Scientist: How does a nanobody grip a mostly helical surface where greasy side chains lie among acids and lysines? It has to cover the former while accommodating charges of both signs. The target is a CsbD-like domain-containing protein from Bacteroidota.

Target sequence: MDKLQLKGKWNQLKGAVKQEWADLTDDDLLYVEGKEDELLGRIQEKTGKAKDELLTWLDKKIKDLD

Starting nanobody: QVQLVESGGGLVQAGGSLRLSCAASRSILRNSNIGWYRQAPGKQRELVADITSRGSTNYADSVKGRFTIARDNAKNTAYLQMNSLKPEDTAVYYCNARHETFSSFELWGQGTQVTVSS

A model of the two together, with the target as the first chain:
């Protein structure tokens, strides 16, 4: 996914993230343009998933949104 | 775990050609900017060419008109076509991929040796 896709679809994607990992909070999932790495890092820290695993999961979910 | 693997290096006479390949073990290259770097003994690693996820290319001045970078997202592979090779092109060539959105995700290959004899 590129930055435009992420920015435009984050609220929908965040819903899928919270459904998959219920321990993630709104603060964990705060999207700030330009700080995408920090967002990924917070998700990684709480889920214990590797970055390539999370990126694969997110890419699959964003495709499913349209 | 995703890995990049370079291939296509070797020994070639000046004026010859080689094509390097960089293959990923997972479908991640389509969302990445890909670069080829080289390092000669006793020198710093330098950028040779890069290609963005959208296909925009950039080349070091020393290789413009001789080298062409390309990507094939369906095969999870990037290429460096090296024509009109010179002895000064002798180096270990490394493939790099950096995610376009999550730039802390970066991969390097192990490198492939290119040796150009005079």

Colleague: Every structure and outcome here is computed, and none rests on a binding measurement. Residues are numbered sequentially along each chain, not by an antibody scheme. All mutations are in the binder, and each variant is compared with the parent, the best design so far.

Scientist: What does p.Phe102Val do in CDR3?

Colleague: It comes out far behind in the prediction. Phe102 lies against target Met1, Leu6, Glu36, Leu40 and Leu55, whereas the valine variant cannot be placed reliably. Valine is probably too short to fill that largely hydrophobic space.

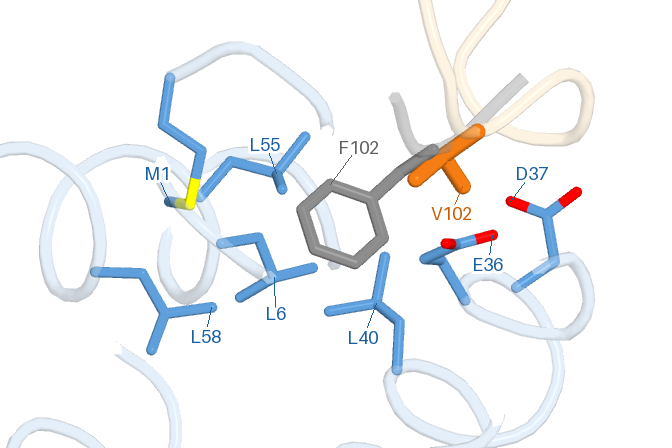
p.Phe102Val laid onto the parent's pose, with the old side chain gray, the new one orange and target residues, including Leu6, Leu40 and Leu55, blue. Here and below, any dashes link polar atoms that lie close in one sampled model; some don't hold up in repeat predictions, and the text doesn't count them.

Scientist: And its neighbors, with p.Thr101Tyr + p.Ser103Gly?

Colleague: The prediction is about level, so the parent stays. Thr101 hydrogen-bonds to the backbone of target Met1 and Lys3; tyrosine instead packs against those residues plus Asp2, Leu6 and Ile62. Gly103 keeps the backbone bond to target Asp37 but lacks serine's side-chain bond. Added packing may offset the lost hydrogen bonds.

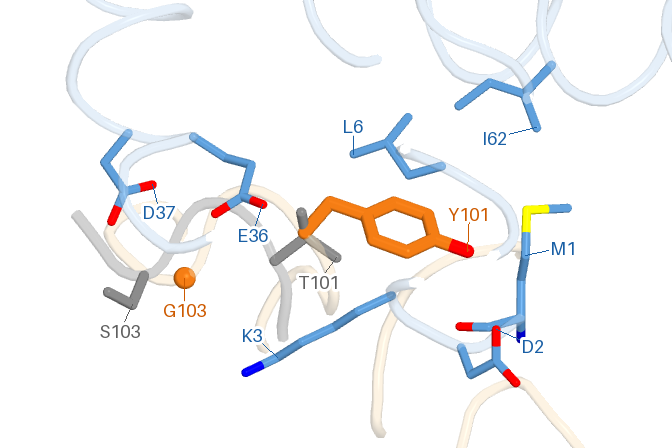
p.Thr101Tyr + p.Ser103Gly beside target Met1, Lys3, Leu6 and Asp37.

Scientist: How about p.Ile28Met + p.Thr101His, in CDR1 and CDR3?

Colleague: That is a large predicted loss. In the parent, Ile28 only grazes target Leu55, while Thr101 bonds to the target's N-terminal backbone. The variant has no dependable pose, so contacts cannot tell us which mutation is responsible.

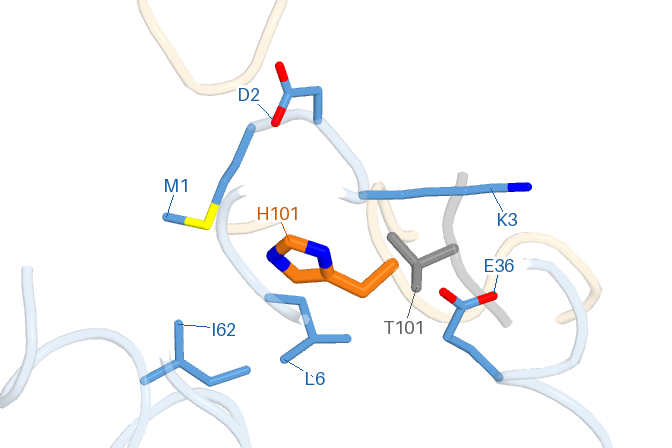
p.Thr101His near target Met1, Lys3 and Glu36.

Scientist: What happens with p.Arg26Gln + p.Ile28Arg, both in CDR1?

Colleague: It underperforms in silico. Arg26 brushes target Asp52 and Thr56, and Ile28 sits at the edge of target Leu55. A charge beside that leucine could be unwelcome, but the variant's placement is too uncertain to say.

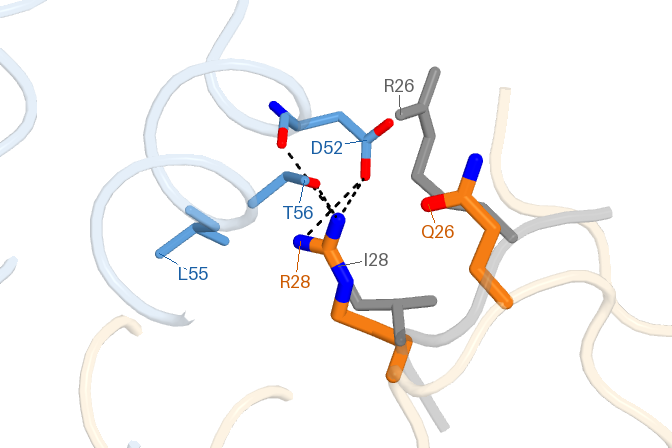
p.Arg26Gln + p.Ile28Arg with target Asp52, Leu55 and Thr56.

Scientist: And p.Asn31Leu, further along CDR1?

Colleague: It comes out far ahead in the prediction and becomes the parent. Asn31 hydrogen-bonds to target Asp59 and the Met1 backbone, whereas leucine only skims target Gln5, Asp59 and Ile62. The new bonds arise nearby: binder Ser27 hydrogen-bonds to Asp59, and binder Arg30 forms a salt bridge with that acid and bonds to its backbone. Leucine seems to let the loop settle differently, outweighing some lost contact with the target's N-terminus.

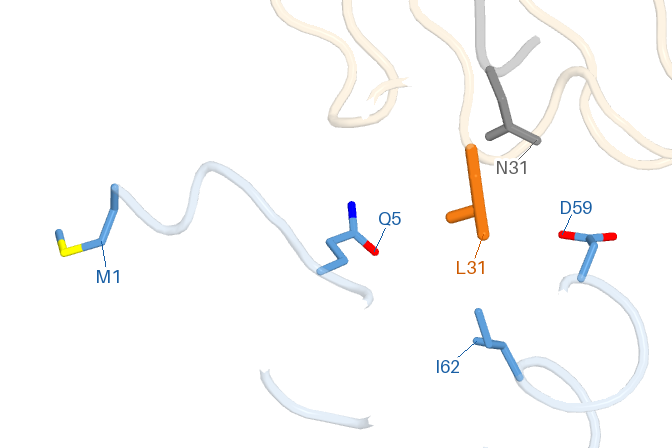
p.Asn31Leu among target Met1, Gln5, Asp59 and Ile62.

Scientist: What of p.Arg54Lys + p.Thr101Ile, in CDR2 and CDR3?

Colleague: The calculation finds little difference, and neither is kept. Lys54 makes a salt bridge with target Asp2, which arginine hardly reaches. Ile101 retains threonine's packing against target Leu6 and Glu36 and adds Met1, Asp2 and Lys3. However, binder Ser27 loses its bond to target Asp59, so gains in one place may be paid for in another.

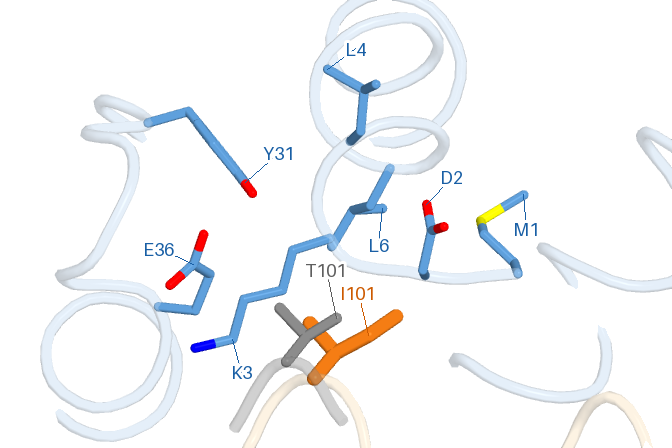
p.Thr101Ile beside target Met1, Asp2, Lys3, Leu6 and Glu36.

Scientist: In the same loops, how does p.Arg54Tyr + p.Phe102Arg fare?

Colleague: It is strongly disfavored by the calculation, and no trustworthy pose emerges. Arg54 is peripheral in the parent, but Phe102 nestles among target Leu6, Leu40, Leu55 and Leu58. Burying a charge among leucines is the likelier problem, though the mutations are not separated.

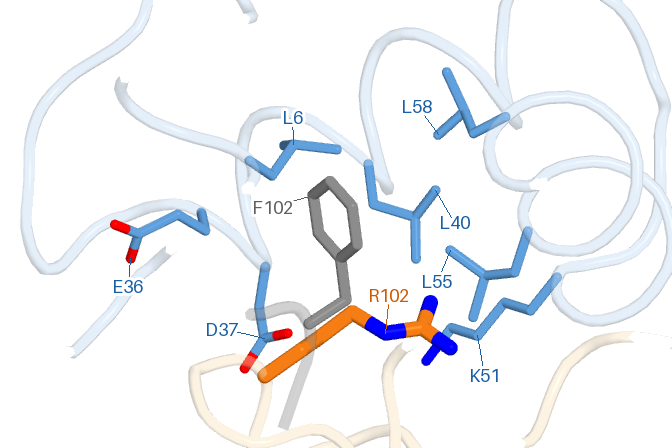
p.Phe102Arg laid onto the parent's pose, with target Leu6, Leu40, Leu55 and Leu58.

Scientist: What about p.Arg30Thr + p.Ser103Arg, in CDR1 and CDR3?

Colleague: This is a predicted gain, and both carry forward. Arg30 pairs with target Asp59 but also lies near the positive target Lys63. Threonine bonds to Asp59 through side chain and backbone and rests against Lys63, plausibly relieving repulsion. The backbones of binder Leu29 and Asn73 also gain bonds to Asp59 and Lys63, respectively. Arg103 keeps serine's backbone bond to target Asp37. Neither mutation can be credited alone.

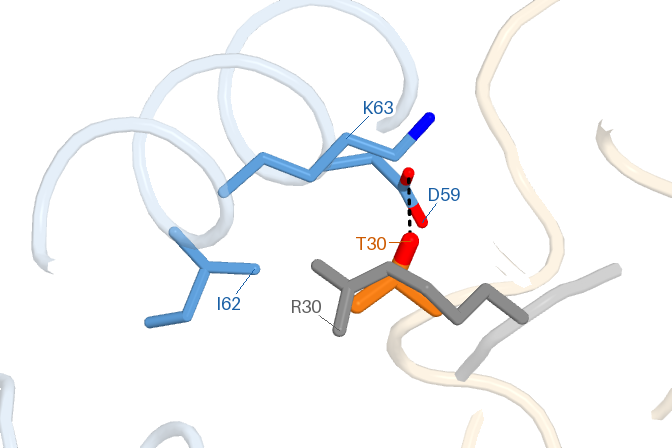
p.Arg30Thr with target Asp59, Ile62 and Lys63.

Scientist: How does p.Phe102Val behave on this parent?

Colleague: It is expected to reduce affinity sharply. The ring reaches target Leu6, Glu36, Leu39, Leu40, Leu55 and Leu58, while valine meets only Glu36, Asp37 and Leu55. Most of the leucine contact disappears, suggesting that this position needs bulk as well as hydrophobicity.

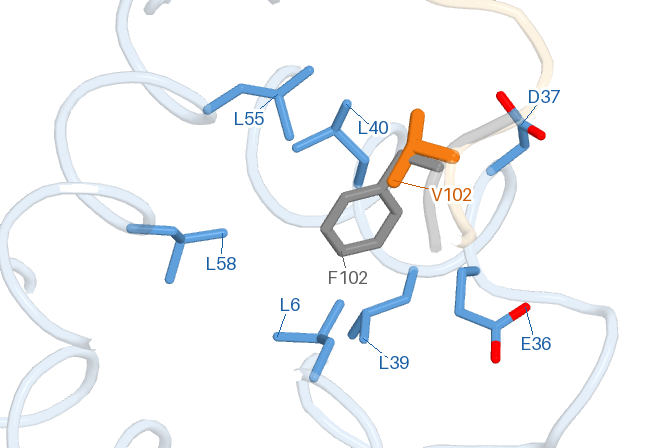
p.Phe102Val among target Leu6, Leu39, Leu40, Leu55 and Leu58.

Scientist: And a mutation in each CDR, p.Asn33Thr + p.Arg54Ser + p.Thr101Leu?

Colleague: The trio outperforms the parent in silico and replaces it. Leu101 keeps threonine's contacts with target Leu6, Tyr31 and Glu36 and adds Trp10, while binder Phe102 trades Leu6 for Trp10. Ser54 gives up arginine's packing against target Asp2 and Gln5, and position 33 has no stable contact either way. Leucine against aromatic rings is an appealing explanation, but the gain belongs to the set.

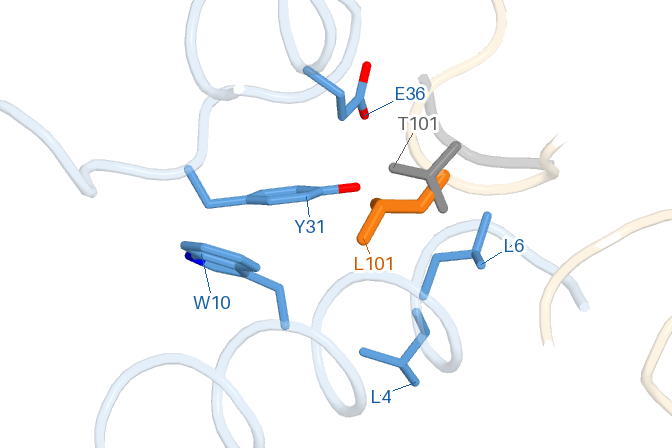
p.Thr101Leu beside target Leu6, Trp10, Tyr31 and Glu36.

Scientist: What comes of p.Ser27Asn + p.Leu29Tyr + p.His99Leu?

Colleague: A large predicted loss. In the parent's CDR1, Ser27 bonds to target Asp59 and Lys63, and the Leu29 backbone to Asp59. In CDR3, His99 leans on target Leu55. With no reliable model of the variant complex, it is unclear which contacts give way.

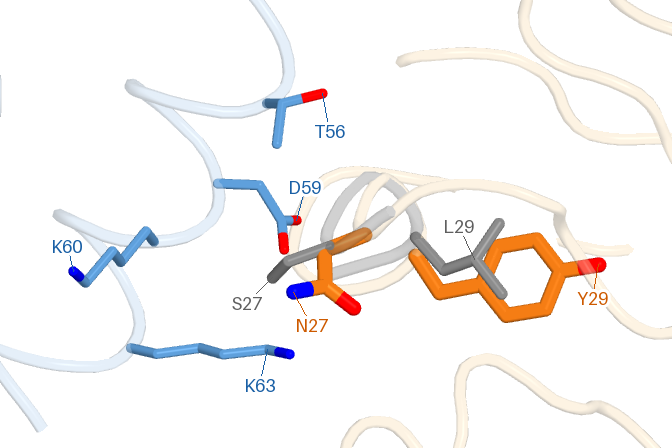
p.Ser27Asn + p.Leu29Tyr near target Thr56, Asp59, Lys60 and Lys63.

Scientist: And p.Leu29Tyr alone?

Colleague: It comes out behind in the prediction. Tyrosine preserves the backbone bond to target Asp59, so the contacts do not explain the loss. The triple variant's steeper drop suggests that its other mutations add a cost.

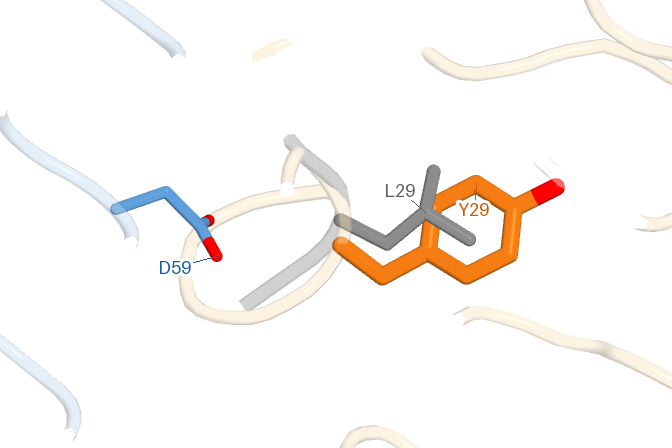
p.Leu29Tyr next to target Asp59.

Scientist: How about p.Arg26Ala + p.Ser27Asn + p.Phe105Arg, across CDR1 and CDR3?

Colleague: It underperforms badly in silico. Ala26 nearly loses touch with target Thr56, and Asn27 keeps the bond to target Lys63 but not Asp59. Phe105 lies across target Lys51, Asp52 and Leu55; arginine retains Leu55 and forms a salt bridge with Asp52 but leaves Lys51. The new ion pair apparently cannot repay the combined losses.

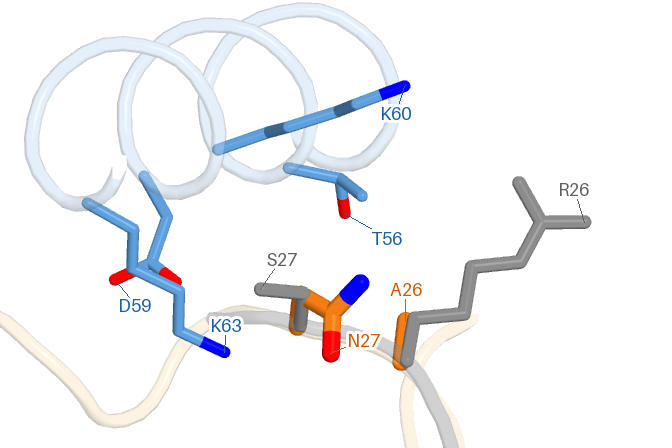
p.Arg26Ala + p.Ser27Asn with target Thr56, Asp59, Lys60 and Lys63.

Scientist: What does p.Ser53Met + p.Ser104Ala do, in CDR2 and CDR3?

Colleague: The calculation disfavors it. Met53 packs against target Met1 and Lys9, where serine only brushes Met1. But Ser104 hydrogen-bonds to target Asp37 and Lys51, and alanine loses those bonds. A small hydroxyl suits the gap between these opposite charges, and removing it probably costs more than methionine supplies.

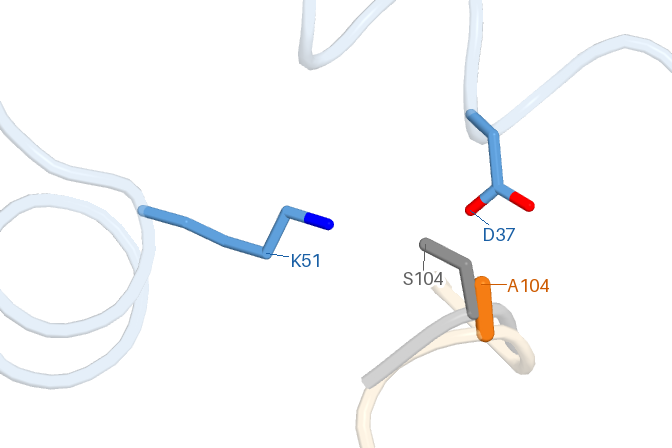
p.Ser104Ala beside target Asp37 and Lys51.

Scientist: And p.Ile28Tyr + p.Phe105Ile?

Colleague: The pair is expected to reduce affinity. Tyr28 gains a backbone bond to target Asp59, and both new residues still touch target Leu55, but both lose their packing against target Asp52. Binder His99 also comes off Leu55. Shape may matter along this helix, beyond simply being hydrophobic.

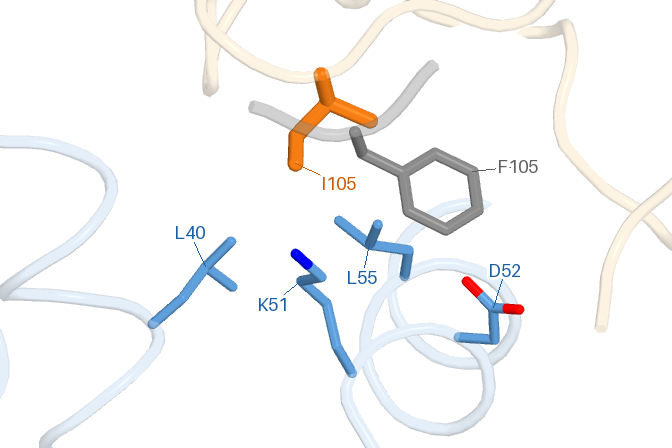
p.Phe105Ile with target Leu40, Lys51, Asp52 and Leu55.

Scientist: What about p.Thr30Asp in CDR1?

Colleague: It falls far behind in the prediction. Aspartate gains a salt bridge with target Lys63, but replaces threonine's side-chain hydrogen bond to target Asp59 with a close approach of negative charges. This mirrors Arg30: either charge attracts one neighbor and repels the other, which may be why neutral threonine fits.

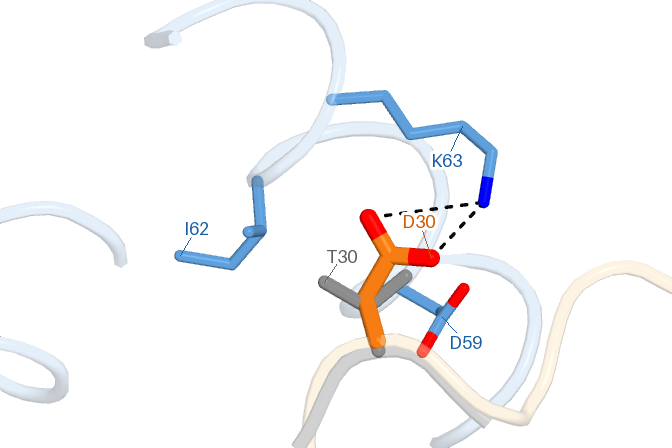
p.Thr30Asp among target Asp59, Ile62 and Lys63.

Scientist: How does p.Phe102Val + p.Ser104Thr do in CDR3?

Colleague: The predicted loss is large. Valine keeps target Leu40 and Leu55 but loses Trp10, Glu36, Leu39 and Leu58. Thr104 still bonds to target Asp37 through its side chain, but lacks serine's backbone bond and its link to target Lys51. Valine alone is costly on earlier parents, so it could account for much of this; threonine's share is unknown.

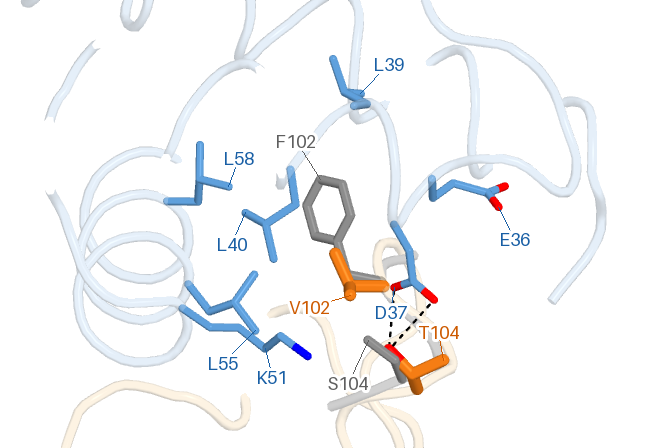
p.Phe102Val + p.Ser104Thr with target Asp37, Leu40, Lys51 and Leu55.

Scientist: And p.Arg103Trp + p.Phe105Thr, in the same loop?

Colleague: That variant underperforms in silico. Trp103 makes only glancing contact and loses the backbone bond to target Asp37. Thr105 hydrogen-bonds to target Lys51 and keeps Leu55, but no longer covers Asp52, which binder Val2 also releases. The new polar contact seems insufficient compensation, though either mutation could be at fault.

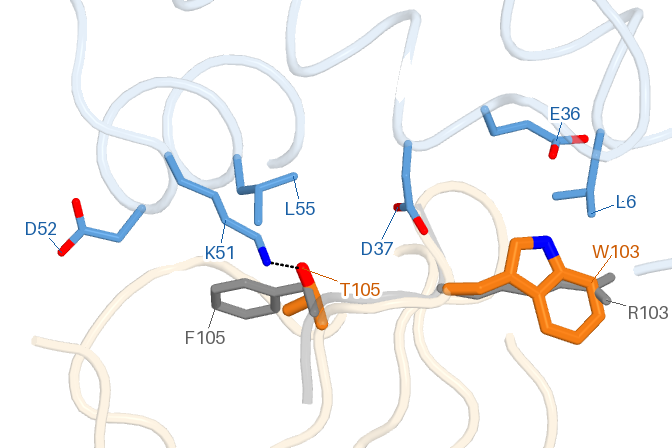
p.Arg103Trp + p.Phe105Thr near target Asp37, Lys51, Asp52 and Leu55.

Scientist: What happens with p.Ser27Glu + p.Ile28Val + p.Ser54Tyr, in CDR1 and CDR2?

Colleague: It is heavily disfavored by the calculation. Glu27 exchanges serine's hydrogen bonds for a salt bridge with target Lys63, while bringing its charge close to target Asp59. Val28 shifts from target Asp52 and Leu55 to Thr56, and Tyr54 settles against target Met1. Repulsion like that at Asp30 plausibly contributes, but it is not isolated here.

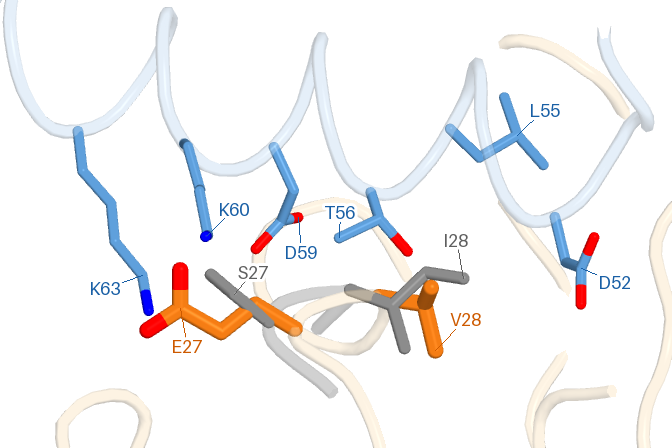
p.Ser27Glu + p.Ile28Val beside target Asp52, Leu55, Thr56, Asp59 and Lys63.

Scientist: Which design is best overall?

Colleague: The one carrying p.Arg30Thr + p.Asn31Leu + p.Asn33Thr + p.Arg54Ser + p.Thr101Leu + p.Ser103Arg. It comes out far ahead of the start in the prediction, and its interface is modelled with confidence.

Its sequence: QVQLVESGGGLVQAGGSLRLSCAASRSILTLSTIGWYRQAPGKQRELVADITSSGSTNYADSVKGRFTIARDNAKNTAYLQMNSLKPEDTAVYYCNARHELFRSFELWGQGTQVTVSS

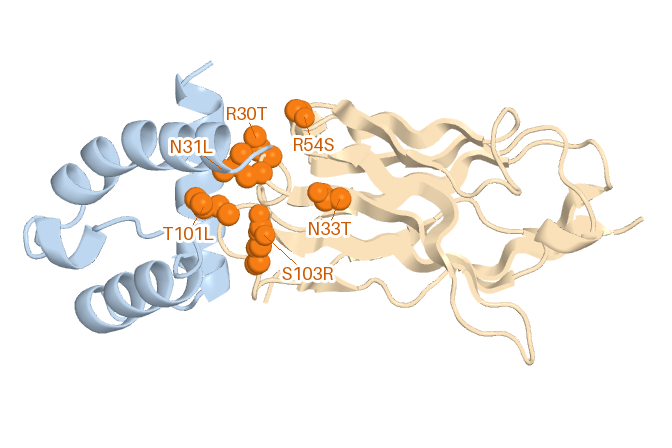
The whole final complex, with the target pale blue, the binder pale orange and side chains that differ from the start as orange spheres.

Scientist: So what does this target want from a binder?

Colleague: In CDR3, the predictions favor a large hydrophobic ring at 102, reaching target Trp10 and the surrounding leucines. Leu101 extends that patch, although its benefit appears only alongside other mutations. Phe105 covers target Lys51, Asp52 and Leu55, with binder Ile28 and His99 also meeting Leu55. The backbone at 103 and 104 holds target Asp37, and the Ser104 hydroxyl links that acid to Lys51.

In CDR1, they favor leucine over asparagine at 31, and small neutral hydroxyl side chains at 27 and 30, facing target Asp59 and Lys63. They argue against valine at 102, aspartate at 30 and tyrosine at 29. Less certainly, because the evidence comes from combined mutations, they discourage a charge at 27 or 102, removing the hydroxyl at 104, and replacing Ile28 or Phe105. A new salt bridge here is no assurance of a predicted gain, especially when a like charge sits next door.